Designing a minibinder for a DUF6036 domain-containing protein from Bacteroidia

Target sequence: MLLSFPERVKEFLKNASRNKVRMILVGGGAVNFYGYQRHSADIDFWVDSSGDNFENLLRTLKDMGFSIEQLPEKVKTGEQNISIKISPVFELELITKFDPGRSFEEAYVESQEVDKNGMKYRVLNFDDLIRSKITSERAKDKLDIQELQRIRQNRKKEN

Starting binder, 87 residues: MREFYRKGNYVFVFTDEEEPSEEDLIEIVEEYLEQEGIEPDSEEALKFQFPIFNNNGDLLVLLPVPRNKDGEYEFITFRGVDEEYFQ

Predicted starting complex, target first:
């Protein structure tokens, strides 16, 4: 069983896919996807910072009922993220600046596509996920790296 | 109290808080609705959006009025990418 999302988040994902929004699941959600089940307060997506993608995202937000004419300039420059509260327990975080050691396009092409139960989304690939946490000083991120690498080693033994 | 600047169904609000809490945001919305004599759970209330700006004029929040029977609010905030923010 892959990730289970709150209903309103599922609606966002369906609308985003329909509107061709380019984004990649990162952070705790991606860690969960690869098999390390730990609590995450947010659902984090790295979004393509192209003007076309921001217009597609605006359309998606309008489909969700938010009357928003344009995104702030600081979002477009990568100085601000977009946080969306559409679930009582989680915030959906759209990250505009993220560095897994490669460009958005490179990561997107190599990301894993999920297409299940009418939802389509992409997950940061395993190596990029590790790389995104490798310079972090947070104990949680170091634990994420440790557990993810253990999981990879077990999979190699089974093959 | 707070000054509200209405343009159509947008109710613009400026705050001196950099990162208002969810409770603060809800209080702002409910203050306006009460001032205007609008019931929070009414269809009329659902027409409004509340762009909330900090002292620098940055858009922090965009709130629709409640969408469900439990009074739960949905909102969008725009927050800085300072590394301390995500630690």
């Amino acid at each position: 069983m892959l990730l289970s999302f709150p209903e309103r988040v599922k609606e966002f994902l369906k609308n985003a896919s329909r509107n061709k929004v380019r984004m990649i699941l990162v952070g705790g959600g991606a860690v969960n996807f690869y098999g390390y089940q730990r609590h995450s307060a947010d659902i984090d997506f790295w979004v393509d910072s192209s003007g076309d993608n921001f217009e597609n995202l605006l359309r998606t937000l309008k489909d969700m009922g938010f009357s928003i004419e344009q995104l702030p300039e600081k979002v477009k420059t990568g100085e601000q993220n977009i946080s969306i509260k559409i679930s009582p327990v989680f915030e959906l975080e759209l990250i505009t600046k993220f560095d897994p050691g490669r460009s958005f396009e490179e990561a997107y092409v190599e990301s894993q596509e999920v297409d299940k139960n009418g939802m389509k989304y992409r997950v940061l690939n395993f190596d990029d996920l590790i790389r995104s946490k490798i310079t972090s000083e947070r104990a949680k991120d170091k634990l994420d790296i440790q557990e993810l690498q253990r999981i990879r080693q077990n999979r190699k033994k089974e093959n | 109290m707070r000054e509200f600047y209405r343009k159509g169904n947008y109710v613009f609000v400026f705050t001196d808080e950099e990162e208002p809490s969810e409770e603060d945001l809800i209080e702002i919305v409910e203050e306006y609705l009460e001032q205007e004599g609008i019931e929070p759970d009414s269809e009329e209330a659902l027409k409004f959006q509340f762009p909330i700006f900090n002292n620098n004029g940055d858009l922090l929040v965009l709130l629709p009025v409640p969408r469900n029977k439990d009074g739960e609010y949905e909102f969008i905030t725009f927050r800085g990418v300072d590394e301390e923010y995500f630690q």

The site includes the target's strand from I82 to S87, its loop from G65 to P72, and the helical residues R8, L61, M64, K74 and V75. At the start, the binder's sixth strand pairs with the target strand, while binder loops approach the target loop. Every structure and outcome here is computed, so all statements about binding are predictions rather than measurements.

Each variant is made from, and compared with, the working design, meaning the best one so far. Substitutions always refer to the binder.

1. What follows from P to V at position 66, in the fifth strand, together with T to I at position 77, in the sixth? Result: The pair is predicted to be beneficial, and both are carried forward. Binder P66 has no stable contact, whereas valine packs against target G65 and F66. Binder I77 packs against target K85, in place of threonine's backbone hydrogen bond with target S83. Both new side chains suit strands, but the pose shifts and other contacts change, so neither can take the credit alone.

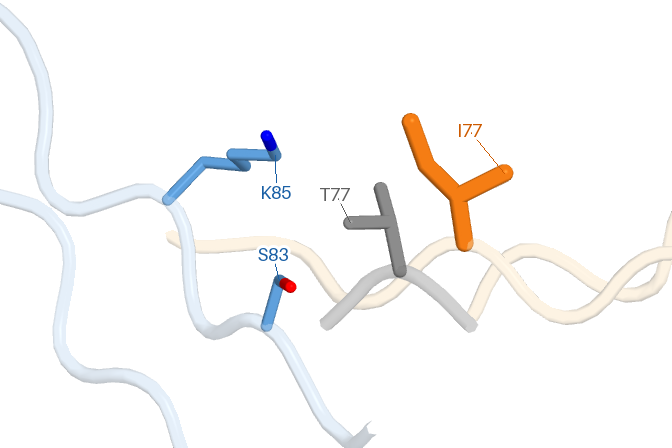
T to I at position 77 near target S83 and K85, with the old side chain gray, the new one orange and target residues blue. Dashes in these pictures mark polar contacts in a single prediction; the text counts only contacts that most of the models share.

2. How does P to L at loop position 64 fare? Result: It is predicted to be deleterious. Proline rests against target I68, while leucine meets target L71 in a different pose. The ring may help hold this loop in shape.

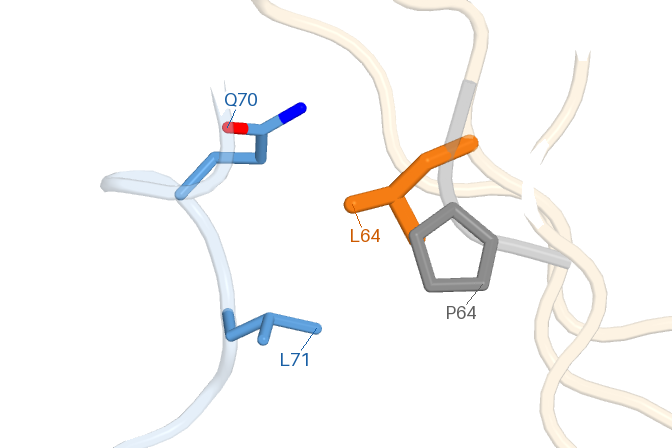
P to L at position 64 near target Q70 and L71, with the old binder laid onto the new pose.

3. What about P to K at position 64? Result: The prediction is strongly deleterious. No reliable pose emerges to replace the one with proline against target I68. Since both a hydrophobic and a charged replacement lose, proline's compact, rigid shape probably matters.

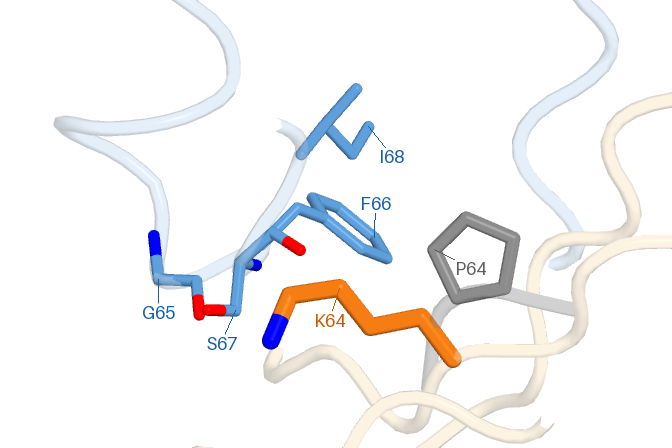
P to K at position 64, laid onto the earlier pose beside target G65, F66, S67 and I68.

4. What happens with V to A at position 66 and E to Q at position 74, in the sixth strand? Result: Together they are predicted to be neutral, and neither is kept. Alanine still touches target G65 and F66. Glutamine packs against target F66 and I86 but gives up glutamate's salt bridge to target R8. Binder E72 now pairs with that arginine, which may compensate.

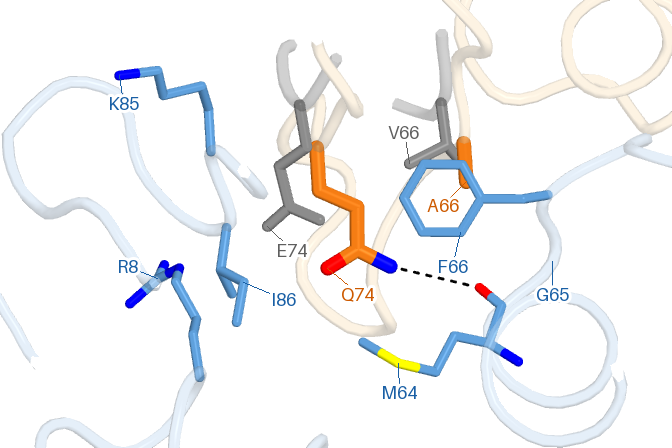
E to Q at position 74 and V to A at position 66, with target R8, M64, G65, F66, K85 and I86.

5. What is the effect of Y to M at position 85, near the binder's C terminus? Result: A deleterious effect is predicted. Tyrosine hydrogen-bonds with target Q70 and packs against target Q70 and P72. Methionine finds no lasting contact, and the pose shifts. A flat ring with a hydroxyl seems better matched to this partly polar loop.

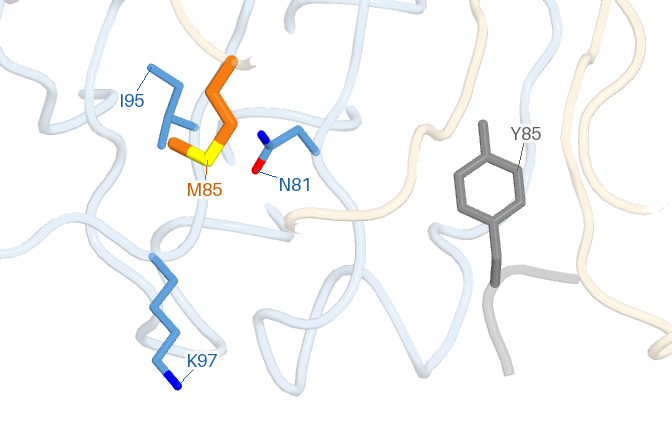
Y to M at position 85, with the old binder laid onto the new pose and target N81, I95 and K97 drawn.

6. How does V to I at loop position 81 compare? Result: This substitution is predicted to be beneficial and joins the working design. Both side chains pack against target P72. The partner is unchanged, but isoleucine's extra carbon may cover the proline ring more fully.

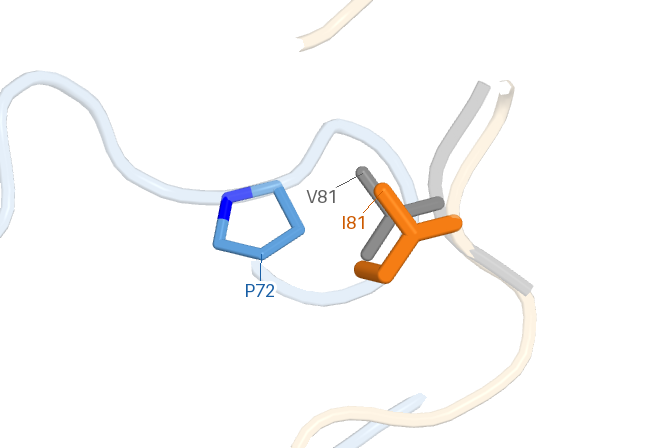
V to I at position 81, beside target P72.

7. What comes of F to E at position 78, in the sixth strand, with G to D at position 80? Result: The variant is predicted to be strongly deleterious, and its placement is uncertain. In the working design, binder F78 lies against target P72 and V75, while binder G80 only grazes target K74. A charge on that nonpolar patch is a plausible cause, though losing glycine's flexibility could also contribute.

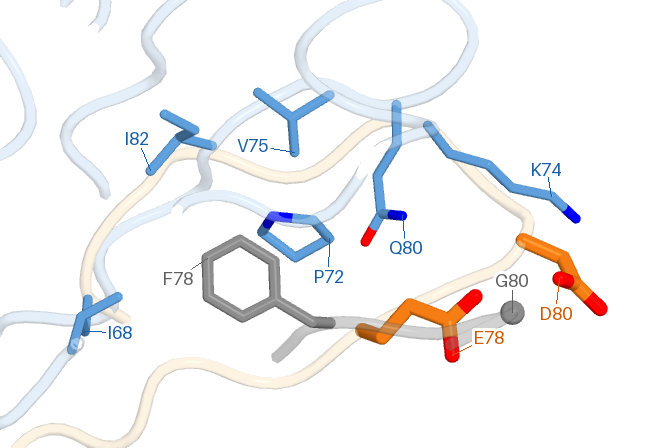
F to E at position 78 and G to D at position 80, laid onto the earlier pose with target I68, P72, K74, V75, Q80 and I82.

8. What does Q to P at loop position 49 do? Result: It is predicted to be strongly beneficial and is carried forward. Proline keeps the packing against target S67 but loses glutamine's hydrogen bond to that residue's backbone. Elsewhere, binder P64 gains contact with target F66, and binder F78 with target I68. A stiffer loop may seat the binder well enough to outweigh the lost bond.

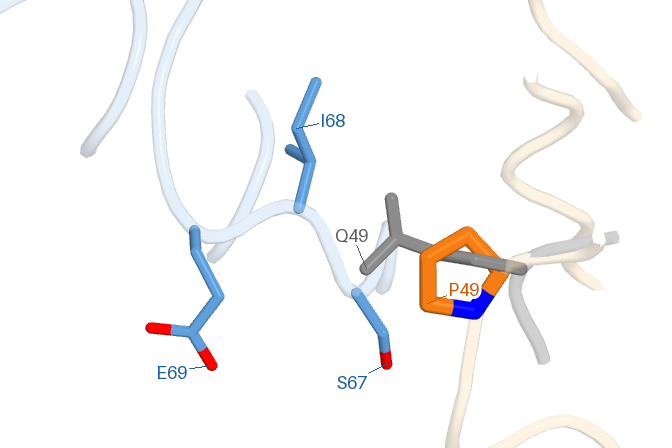
Q to P at position 49, with target S67, I68 and E69.

9. And P to I at position 49? Result: The change is predicted to be deleterious. Isoleucine reaches target I68 as well as S67, and binder K47 now touches target G65, but its backbone hydrogen bond to target S67 disappears. Proline's advantage over both glutamine and isoleucine suggests that loop shape matters more than added contact.

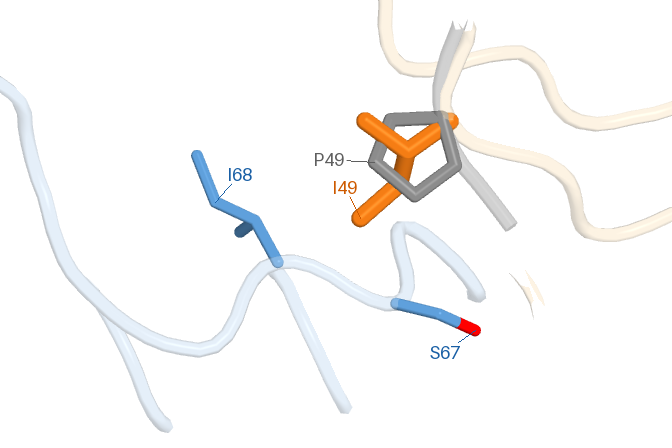
P to I at position 49, with target S67 and I68.

10. How do F to M at loop position 48 and F to R at position 78 fare together? Result: The predicted effect is strongly deleterious, with no dependable pose. Before the change, binder F48 only brushes target S67, whereas binder F78 nestles among target I68, P72, V75 and I82. Charge of either sign probably suits this patch poorly, although neither substitution at position 78 is tested alone.

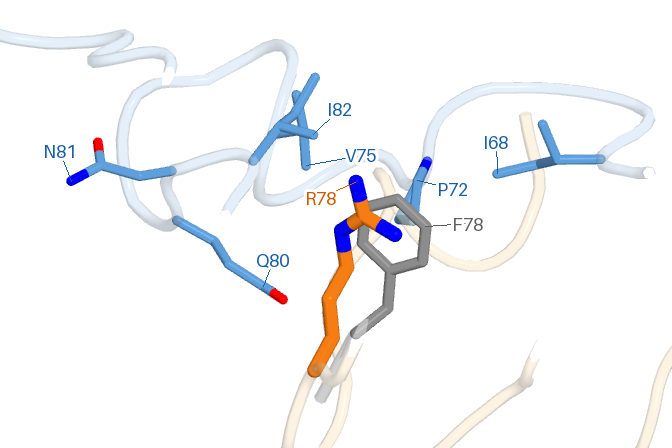
F to R at position 78, laid onto the earlier pose with target I68, P72, V75, Q80, N81 and I82.

11. What does F to L at position 48 do by itself? Result: This is predicted to be deleterious. Phenylalanine's marginal contact with target S67 is lost, which hardly explains the outcome. The ring may instead support the binder's own loop, so position 48 could share the blame in variant 10.

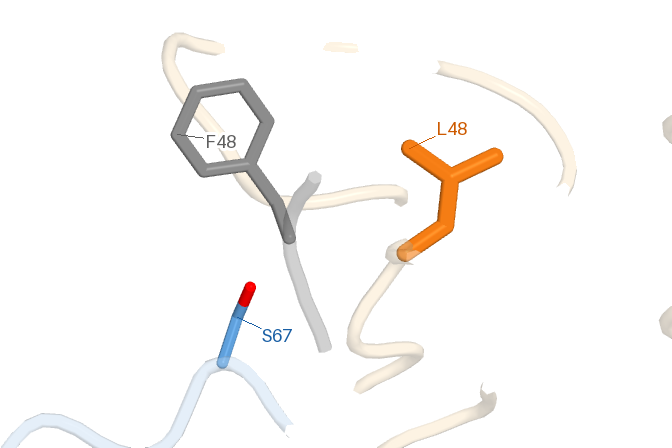
F to L at position 48, near target S67.

12. What follows from K to E at loop position 47? Result: The charge reversal is predicted to be strongly deleterious. Lysine's backbone hydrogen-bonds to target S67, while glutamate scarcely reaches that residue. The pose shifts, and binder Y85 loses its packing against target P72. The side chain may influence where the backbone sits.

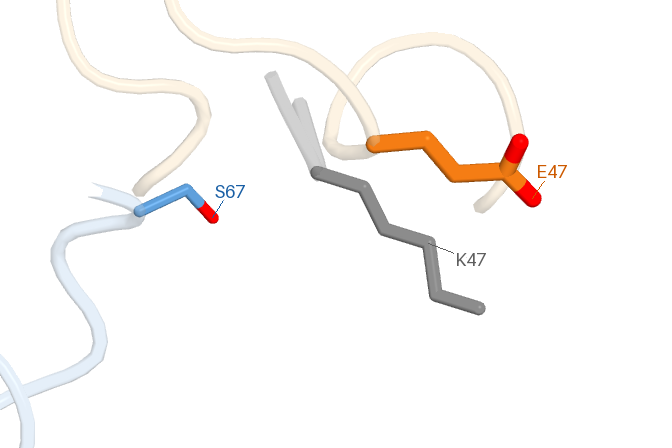
K to E at position 47, near target S67.

13. What happens with Y to R at position 10, in the second strand, and F to Y at position 75, in the sixth? Result: A strongly deleterious outcome is predicted, and the binder cannot be placed with confidence. In the working design, its Y10 lightly touches target E69, and its F75 both packs against target K85 and pairs with its backbone. Either substitution could be responsible, perhaps by disturbing the binder's own sheet.

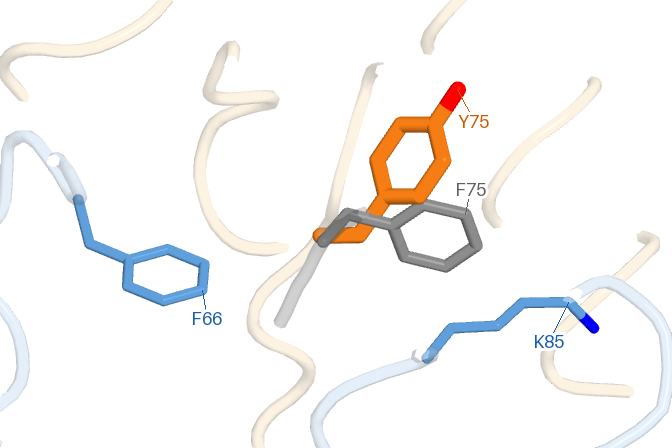
F to Y at position 75, with target F66 and K85.

14. How does K to G at position 47 compare? Result: It is predicted to be strongly deleterious, yielding no trustworthy pose. Glycine could in principle make the same backbone bond to target S67, so the contacts do not explain the loss. Both replacements tried here remove a long, positive side chain that may stabilize the loop.

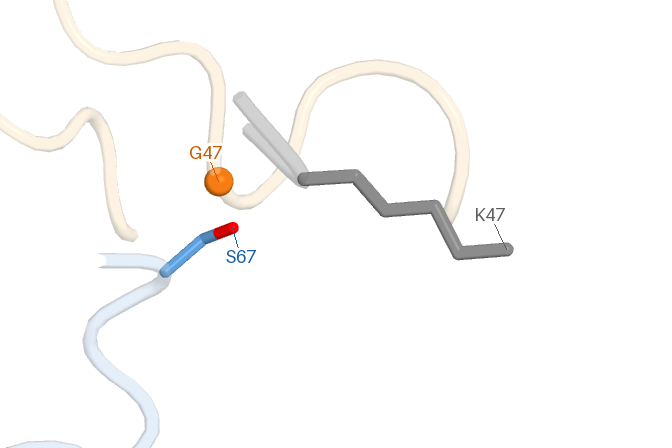
K to G at position 47, near target S67.

15. What comes of F to L at position 75 with I to W at position 77? Result: The combination is predicted to be strongly deleterious, leaving the pose unresolved. It replaces the ring lying against target K85 and enlarges a residue that now only skims target Q80 and S83. Either change might upset the strand pairing.

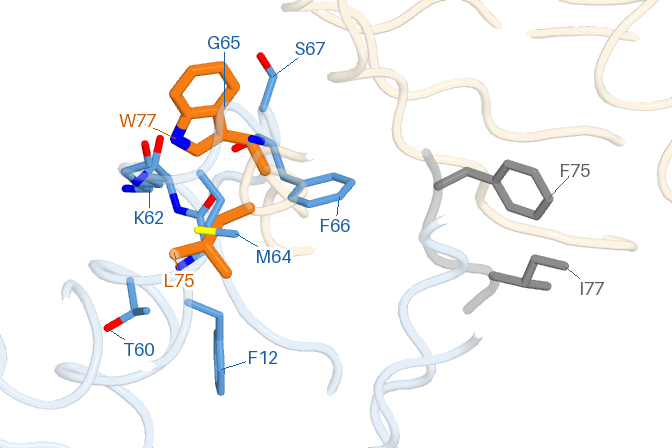
F to L at position 75 and I to W at position 77, laid onto the earlier pose with target F12 and T60 through S67.

16. What does E to Q at position 74 do alone? Result: Here it is predicted to be deleterious. Glutamine hydrogen-bonds to target R8 and the backbone of target I86, but the salt bridge to R8 and the packing against target F66 are gone. Unlike in variant 4, no substitute salt bridge appears, suggesting that this arginine favors a negative partner.

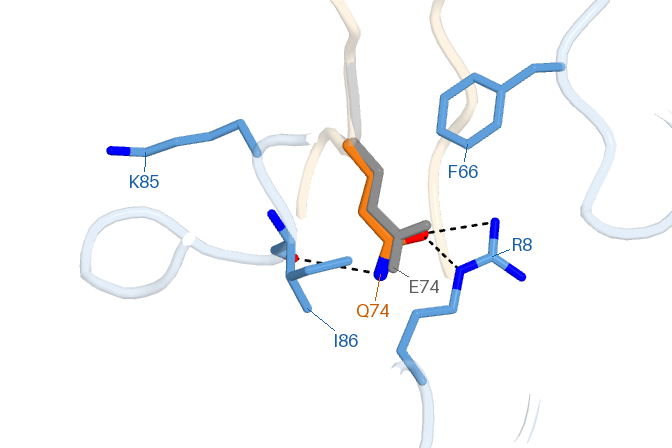
E to Q at position 74, with target R8, F66, K85 and I86.

17. What is the effect of R to Q at loop position 79? Result: The prediction is deleterious. Both residues make the same backbone hydrogen bond to target Q80, so the direct contacts offer no explanation. Longer-range attraction is one possibility, since this arginine pairs with target E91 and E93 in the starting design.

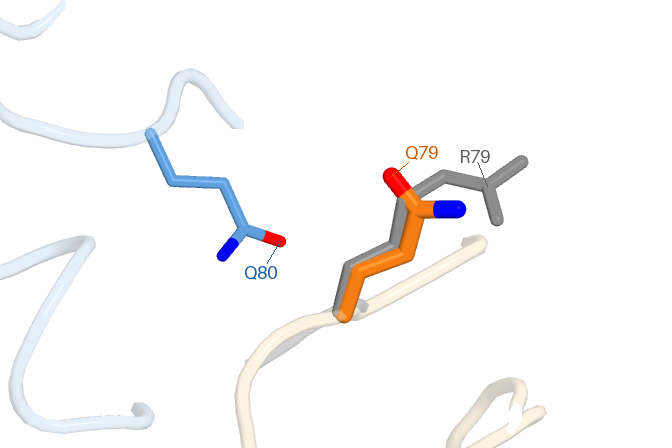
R to Q at position 79, beside target Q80.

The best design overall is variant 8, which carries P to V at position 66, T to I at position 77, V to I at position 81 and Q to P at position 49. It is predicted to be far better than the start, and its interface is modelled with confidence.

Final sequence: MREFYRKGNYVFVFTDEEEPSEEDLIEIVEEYLEQEGIEPDSEEALKFPFPIFNNNGDLLVLLPVVRNKDGEYEFIIFRGIDEEYFQ

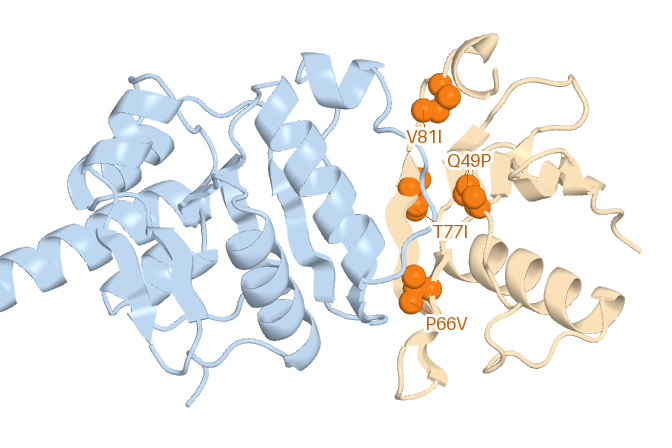
The final complex, with the target pale blue, the binder pale orange and side chains that differ from the start as orange spheres.

For this target, the predictions favor a binder strand that pairs with the backbone at target K85 and presents hydrophobic side chains. Binder I76 meets target L61, F66, I82 and I84, and binder F78 covers target I68, P72, V75 and I82. Binder F75 lies against target K85, which also forms a salt bridge with binder E22. The support for both phenylalanines comes from paired substitutions, and I76 and E22 are never varied.

Around that strand, the predictions favor prolines at binder positions 49 and 64 against the target's F66 to I68 stretch, with a small nonpolar residue at position 66. They also favor isoleucine at 81 and tyrosine at 85 against target P72, and glutamate at 74 facing target R8. They argue against putting charge at position 78, replacing either proline, or changing binder K47, F48 or R79 merely because their side chains seem to do little at the interface.